# Reshaping a nanobody's interface with darcynin

The target is darcynin from Mesoterricola, possibly a single domain of the protein. The binding site spans a helical stretch and the neighboring strands.

Target sequence: MKYMVVMTMKFSSAWLAMPREQRNRFNETRLGPILGRYQERVRLRFFDAEAFRADVSDFVLFEFEDPKDYYFLMEELRDTELFTQDWITVKDLFLGIEGGYREFEKEMQHE

Starting nanobody: QVQLVESGGGLVQPGRSLRLSCAASGYNFSGELMAWYRQAPGKQRELVASIYIYGYAYYADSVKGRFTISRDNGKNTVYLQMNSLKPEDTAVYYCNVGSLVYWGQGTQVTVSS

Folding the sequences together gives this model.
Amino acid sequence: MKYMVVMTMKFSSAWLAMPREQRNRFNETRLGPILGRYQERVRLRFFDAEAFRADVSDFVLFEFEDPKDYYFLMEELRDTELFTQDWITVKDLFLGIEGGYREFEKEMQHE
Amino acid sequence: QVQLVESGGGLVQPGRSLRLSCAASGYNFSGELMAWYRQAPGKQRELVASIYIYGYAYYADSVKGRFTISRDNGKNTVYLQMNSLKPEDTAVYYCNVGSLVYWGQGTQVTVSS
């Protein structure tokens, strides 16, 4: 069963005011290793959103088969300065199951 | 439709360098993870390095400090700069996009004296 989380977020003024070199270093040395550990279990896709909503700058799709992998990824991310220093604010978080009703119908036909 | 074409492999002596390229077409991969995997004979395929659009890069411990992954989103291309090559780096190197979804055909890298 495949799950999808849609996370909408806004980068804070504290993050945006940070020198680009400092942001790049954080991305390379802090976020990269975390995302890499989960890259085979959680597929991420990044989207720019600021042209469409004033309160959302980006959203990310998280695709996974085991919710434990998503949860552990989020725990590692919550320990980073993105969350401990409020460099991002999560606006909405939606969880869905891809084709869940169709999978239910298939299971009811297996006899 | 979606095509991933690797290039830059070859036979080199230990201590030398190679640069691999993977050109992607048929899809805009800017929001996707791009990665290099390798598989040596008799071994399981292993992740070498990966990178997201914002520079979130990951390296296997065995290649840290020697290999550098980069991407050119305008050319839809990912690169692997491999310095200080060792015999144990000998493998077929595969380009991967979308966290195991799309694969290239691979390019052979052989490091031998």
């Amino acid at each position: 069963m495949k799950y999808m989380v849609v996370m909408t977020m806004k980068f804070s003024s504290a993050w945006l005011a940070m020198p680009r070199e400092q942001r790049n270093r954080f991305n390379e040395t802090r976020l990269g290793p975390i995302l890499g550990r989960y890259q085979e279990r959680v597929r991420l896709r990044f989207f720019d959103a600021e042209a469409f909503r004033a309160d959302v700058s980006d959203f990310v799709l998280f695709e996974f088969e085991d919710p434990k992998d998503y949860y552990f990824l989020m725990e590692e991310l919550r320990d980073t300065e993105l969350f401990t220093q409020d460099w991002i604010t999560v606006k909405d978080l939606f969880l869905g199951i891809e084709g869940g009703y169709r999978e239910f119908e298939k299971e009811m036909q297996h006899e | 439709q979606v095509q991933l074409v690797e290039s830059g492999g070859g036979l080199v002596q230990p201590g030398r360098s190679l640069r691999l390229s993977c050109a992607a077409s048929g899809y805009n991969f800017s929001g996707e993870l791009m990665a290099w995997y390798r598989q040596a004979p008799g071994k399981q395929r292993e992740l070498v390095a990966s990178i997201y659009i914002y520079g979130y890069a990951y390296y296997a411990d065995s290649v840290k400090g020697r290999f550098t992954i980069s991407r050119d989103n305008g050319k839809n291309t990912v690169y692997l700069q491999m310095n200080s090559l060792k015999p144990e780096d000998t493998a077929v190197y595969y380009c991967n996009v979308g966290s195991l979804v799309y694969w290239g055909q691979g390019t052979q890298v052989t490091v031998s004296s």

Every structure and binding outcome here comes from computation, not experiment. Numbering runs sequentially along each chain, without an antibody scheme. Substituted residues belong to the binder, and the partners they touch belong to the target. Each mutant is compared with the working design, the best so far.

## CDR2 against the helix and strand

The first mutant combines L33Y, Y52L and A57N. L33 rests on target Q39, Y52 covers L35, L44 and F46, and A57 grazes the helix. With these in place, predicted binding falls sharply. No reliable complex emerges, perhaps because leucine cannot fill the ring's hydrophobic seat.

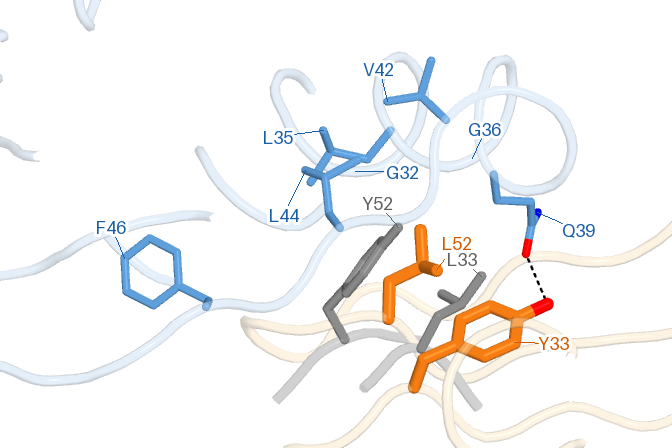
Y52L and L33Y near target L35, Q39 and F46, with old side chains gray, new ones orange and target residues blue. The close-ups each come from a single predicted structure, whose polar contacts are dashed; the text counts only contacts that most of the models share.

Next come G31L, Y52H and Y58F. Binder G31 shares a backbone hydrogen bond with target F46, Y52 covers the hydrophobic patch, and Y58 lies over P33 and G36. These substitutions greatly weaken predicted binding. The pose is uncertain, though histidine may be too polar for that patch.

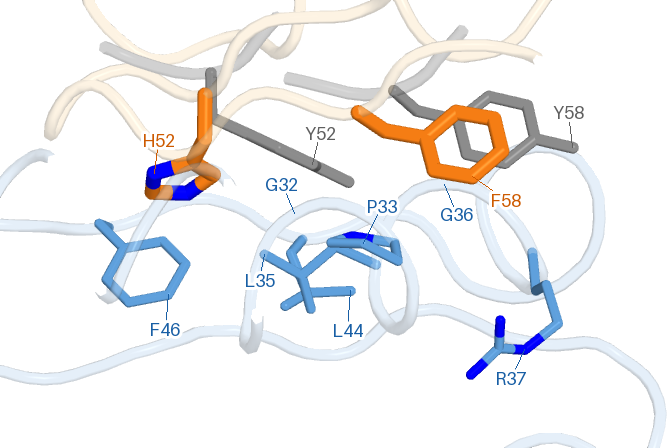
Y58F and Y52H near target P33, G36, L44 and F46.

Y56F, A57P and Y58F alter consecutive residues. Y56 touches target N27, L31, L35 and F46, A57 grazes E28, and Y58 covers P33 and G36. The trio makes for a better predicted binder and becomes the working design. Both rings keep their partners and P57 settles against E28, although binder Y54 loses its hydrogen bond to N27. The hydroxyls seem dispensable, and proline may stiffen the loop.

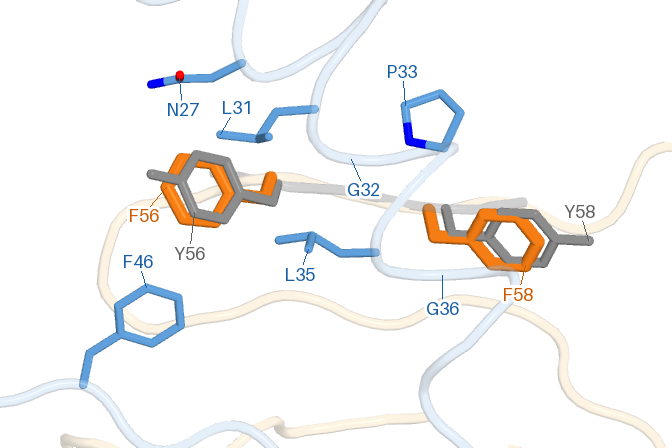
Y56F and Y58F near target L31, P33, L35 and F46.

S50P, Y54W and F56W follow. S50 hydrogen-bonds to target Q39, Y54 touches F46 and bonds to D48 and D58, and F56 lies between helix and strand. Modelled binding drops steeply, with no dependable pose. Proline may distort the binder's strand, or the larger rings may crowd each other.

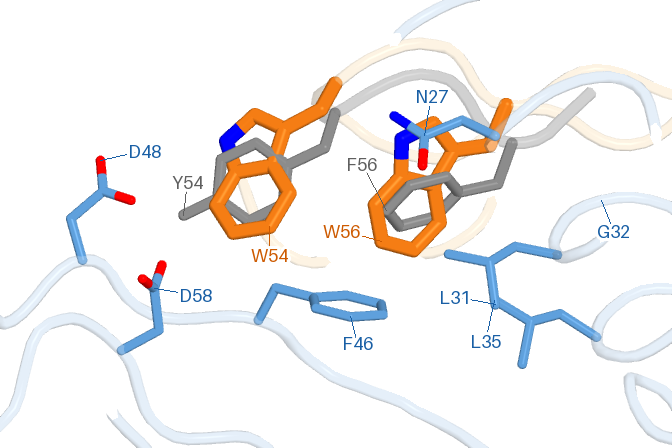
F56W and Y54W near target L31, F46, D48 and D58.

## Around target Q39 and R43

L33Y and S50H replace neighbors of target Q39, while V101Q replaces a valine touching R43. Together they severely weaken expected binding. The complex cannot be placed reliably, possibly because the added rings overfill the space around Q39.

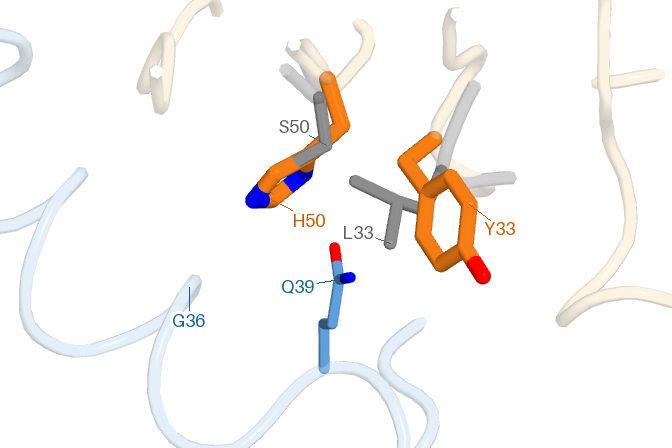
S50H and L33Y near target G36 and Q39.

The next mutant carries F58K, G98L and V101I. F58 covers target P33 and G36, G98 makes a backbone hydrogen bond to R43, and V101 touches that arginine. The result is a far worse predicted binder, with an unresolved pose. Lysine may be a poor substitute for a flat ring on the helix, and leucine may not fit where glycine sat.

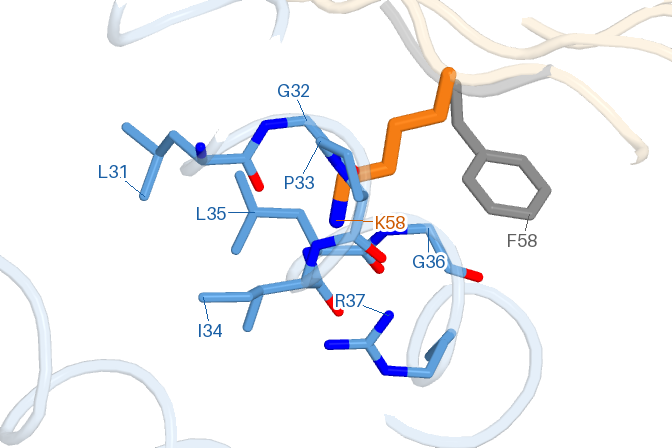
F58K laid onto the working design's pose, near target P33 and G36.

E32D shortens a side chain that forms a salt bridge with target R43 and touches R45. It comes with L33F, beside Q39, and G98Q, at the backbone bond to R43. Predicted binding falls a long way. D32 keeps the bridge but loses R45, and F33 still meets Q39. Q98 touches R43 without the hydrogen bond while V101 loses contact, suggesting that the added bulk displaces CDR3.

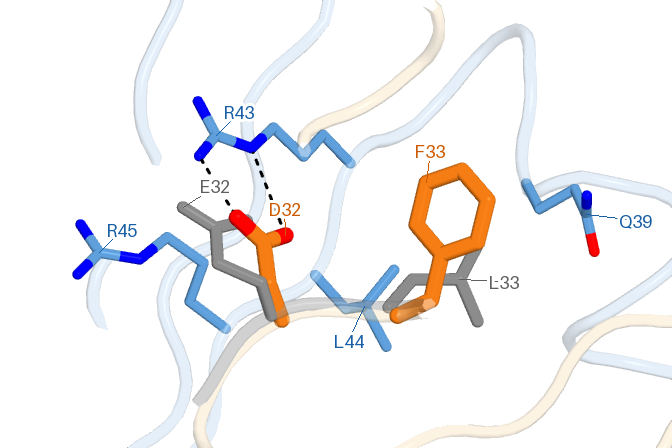
E32D and L33F near target Q39, R43 and R45.

Y52F changes the ring on the hydrophobic patch. S99D and V101S change residues touching target R43, of which S99 also bonds to the Q39 backbone. This set markedly weakens computed binding. F52 keeps its partners and binder E32 gains a bridge to R45, but D99 loses the hydrogen bond and S101 has no steady partner. CDR3 is the likelier source of the loss.

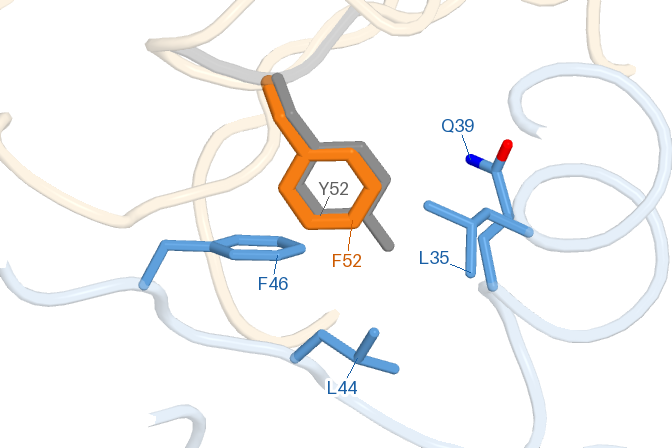
Y52F near target L35, L44 and F46.

## The acidic patch and the flanking loops

Y54W returns, now with S99P and V101I. Y54 touches target F46 and bonds to D48 and D58, S99 bonds to Q39, and V101 touches R43. These make for an essentially unchanged predicted binder, so the working design stays. W54 meets F11, F46 and D58, P99 touches Q39 and R43, and I101 keeps R43. New packing may offset the lost hydrogen bonds, including binder G31's to F46.

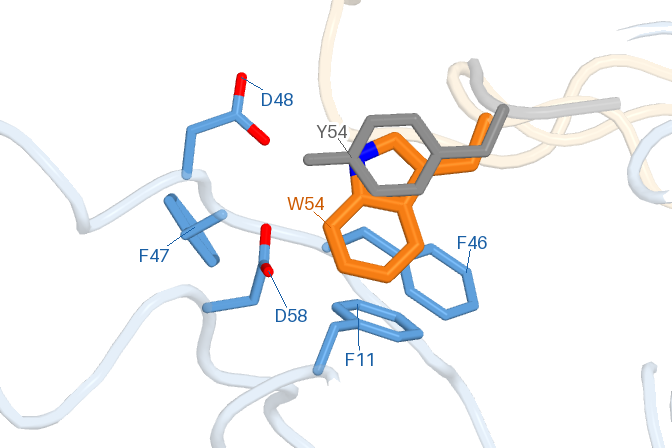
Y54W near target F11, F46, D48 and D58.

G31I and G98W replace glycines whose backbones bond to target F46 and R43, and P57H replaces the proline against E28. With these in place, predicted binding plunges. No trustworthy pose results, perhaps because large side chains obstruct the close approach that glycine allows.

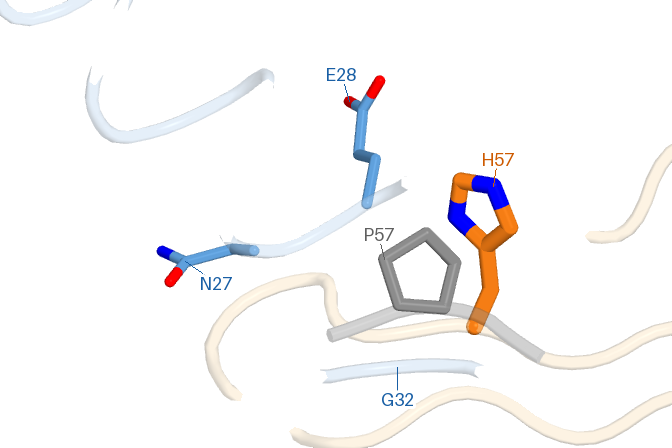
P57H near target N27, E28 and G32.

Y54F removes the hydroxyl facing target D48 and D58, F58P removes the ring over P33 and G36, and L100R replaces a leucine touching E40. The combination weakens modelled binding. R100 gains a salt bridge to E40, but F54 retains only F46 and P58 merely brushes the helix. Binder F56 also loses F46, and P57 loses E28. One new bridge apparently cannot repay a loosened CDR2.

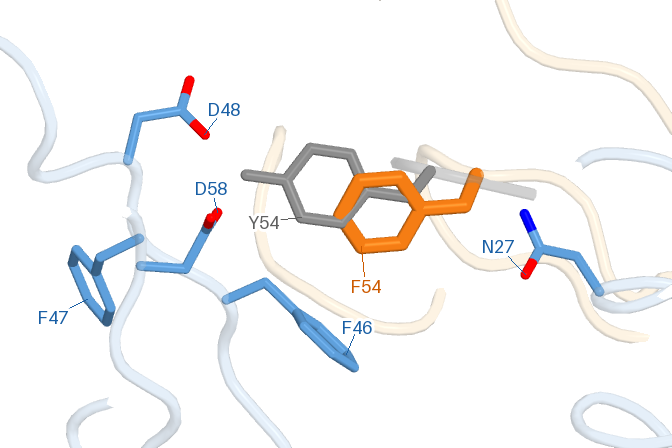
Y54F near target F46, D48 and D58.

F56Y and F58Y restore hydroxyls to the rings on the target helix, while L100G removes the side chain touching E40. This makes for a worse predicted binder. The rings keep their partners, G100 has none, and binder V101 leaves R43. Either the added polarity or a looser CDR3 could be responsible.

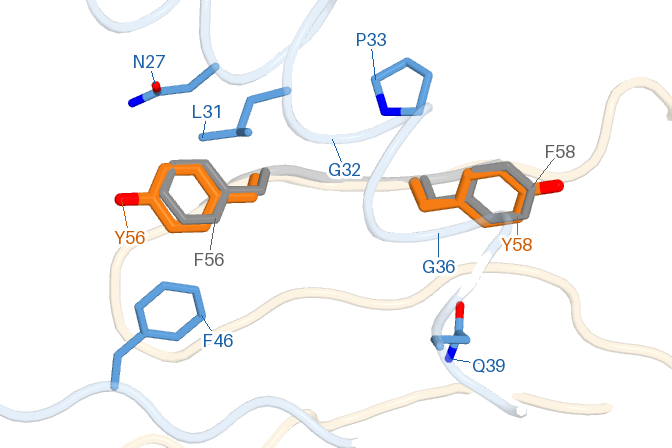
F56Y and F58Y near target L31, P33, G36 and F46.

E32N removes the charge paired with target R43, while Y52V and F58R replace the rings over L44 and P33. Expected binding falls drastically, leaving no credible pose. Losing a salt bridge and aromatic cover together probably removes too much support.

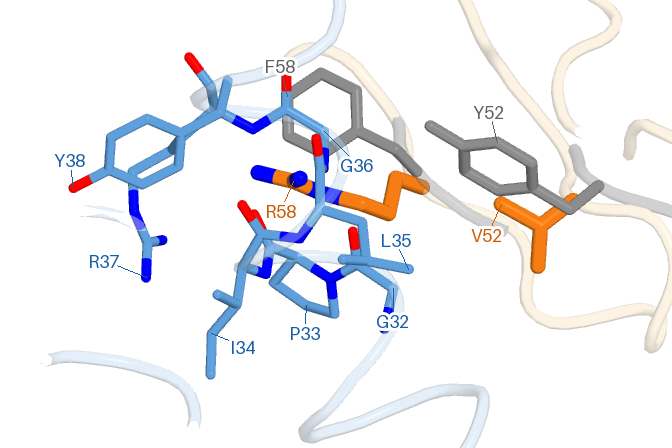
F58R and Y52V laid onto the working design's pose, near target P33, L35 and G36.

## Across the target's strands and helix end

A35S, Y54K and S99W come next. A35 grazes target Q39, Y54 bonds to D48 and D58, and S99 bonds to the Q39 backbone and touches R43. These substitutions strengthen predicted binding and are carried forward. S35 bonds to Q39, and K54 forms salt bridges with the aspartates while still touching F46. W99 keeps the backbone bond and spreads across E40 through R43. Matched charge and broader packing plausibly outweigh the loss of binder G31's hydrogen bond and V101's contact.

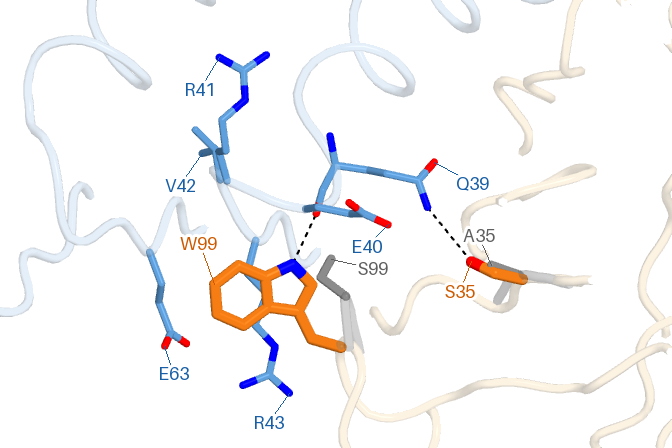
S99W and A35S near target Q39, E40, R41 and R43.

Y52V, I53V and P57V introduce valines. Y52 covers the hydrophobic patch, I53 has no steady partner, and P57 touches target E28. They make for a much worse predicted binder. V53 stays unengaged and V57 keeps E28, but V52 reaches only F46. The uncovered L35 and L44 are a likely cost, despite binder G31 regaining its bond and E32 bridging to R45.

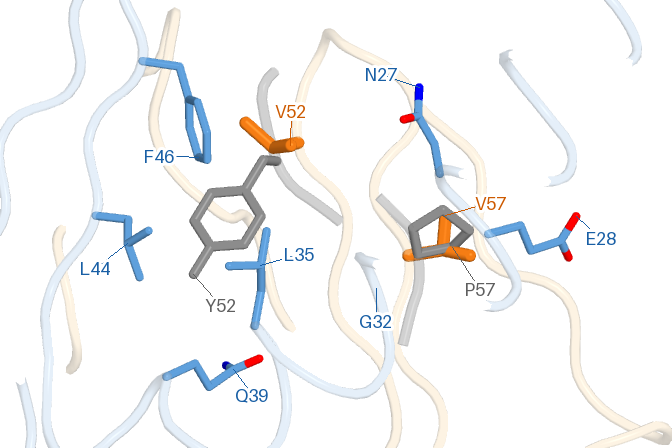
Y52V and P57V near target E28, L35, L44 and F46.

P57N, W99E and L100R replace residues touching target E28, the Q39 to R43 stretch, and E40, respectively. Computed binding falls heavily. R100 bridges to E40, but N57 only skims the helix and E99 retains just R43. Losing tryptophan's broad surface and hydrogen bond probably matters more than the new charge pair.

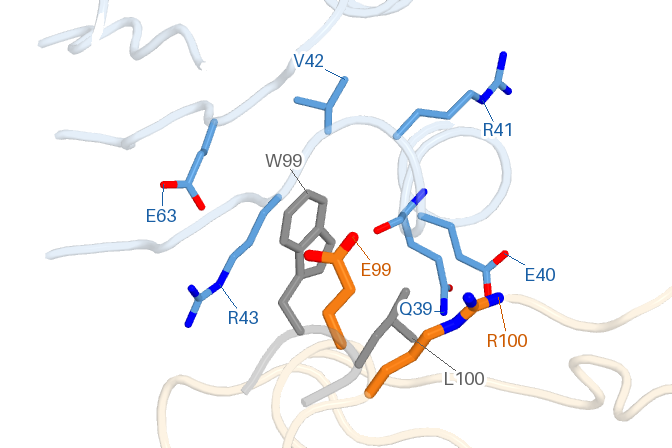
W99E and L100R near target Q39, E40 and R43.

F29D and I53S change residues without steady target partners, and L100G again removes the leucine beside E40. This set strengthens predicted binding and is kept. D29 and G100 make no steady contact, and S53 brushes F46. Binder E32 trades its R43 bridge for a hydrogen bond to the F46 backbone, while binder S35 and L47 lose their links to Q39. These contacts do not explain the gain.

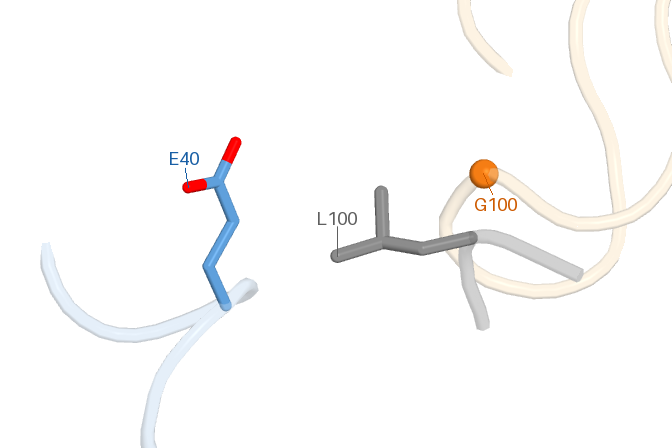
L100G near target E40.

## What the target wants from a binder

The best design overall carries F29D, A35S, I53S, Y54K, Y56F, A57P, Y58F, S99W and L100G. It is predicted to bind far better than the starting nanobody, with a confidently modelled interface.

Final sequence: QVQLVESGGGLVQPGRSLRLSCAASGYNDSGELMSWYRQAPGKQRELVASIYSKGFPFYADSVKGRFTISRDNGKNTVYLQMNSLKPEDTAVYYCNVGWGVYWGQGTQVTVSS

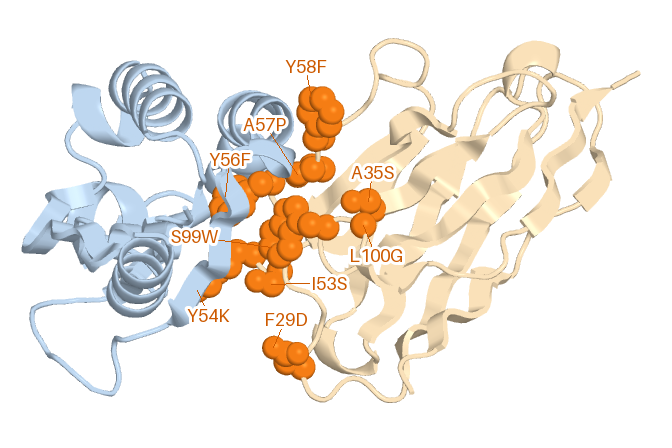
The final complex, with the target pale blue, the binder pale orange and side chains differing from the start as orange spheres.

Because substitutions came in groups, individual roles remain inferences. The predictions favor an aromatic CDR2: binder Y52 over target L44 and F46, F56 against L31, L35 and F46, and F58 over P33 and G36, with P57 beside E28. They favor a positive side chain at binder position 54, facing target D48 and D58, and tryptophan at 99, bonding to the Q39 backbone and lying against R43. Binder L33 and S50 hold target Q39, while E32 reaches R45 and the F46 backbone.

The predictions disfavor mutants that remove the rings at binder positions 52 or 58, enlarge the glycines at 31 or 98, crowd target Q39 from positions 33 and 50, or place an acid at 99. A salt bridge from binder position 100 to target E40 is not predicted to make up for lost packing elsewhere.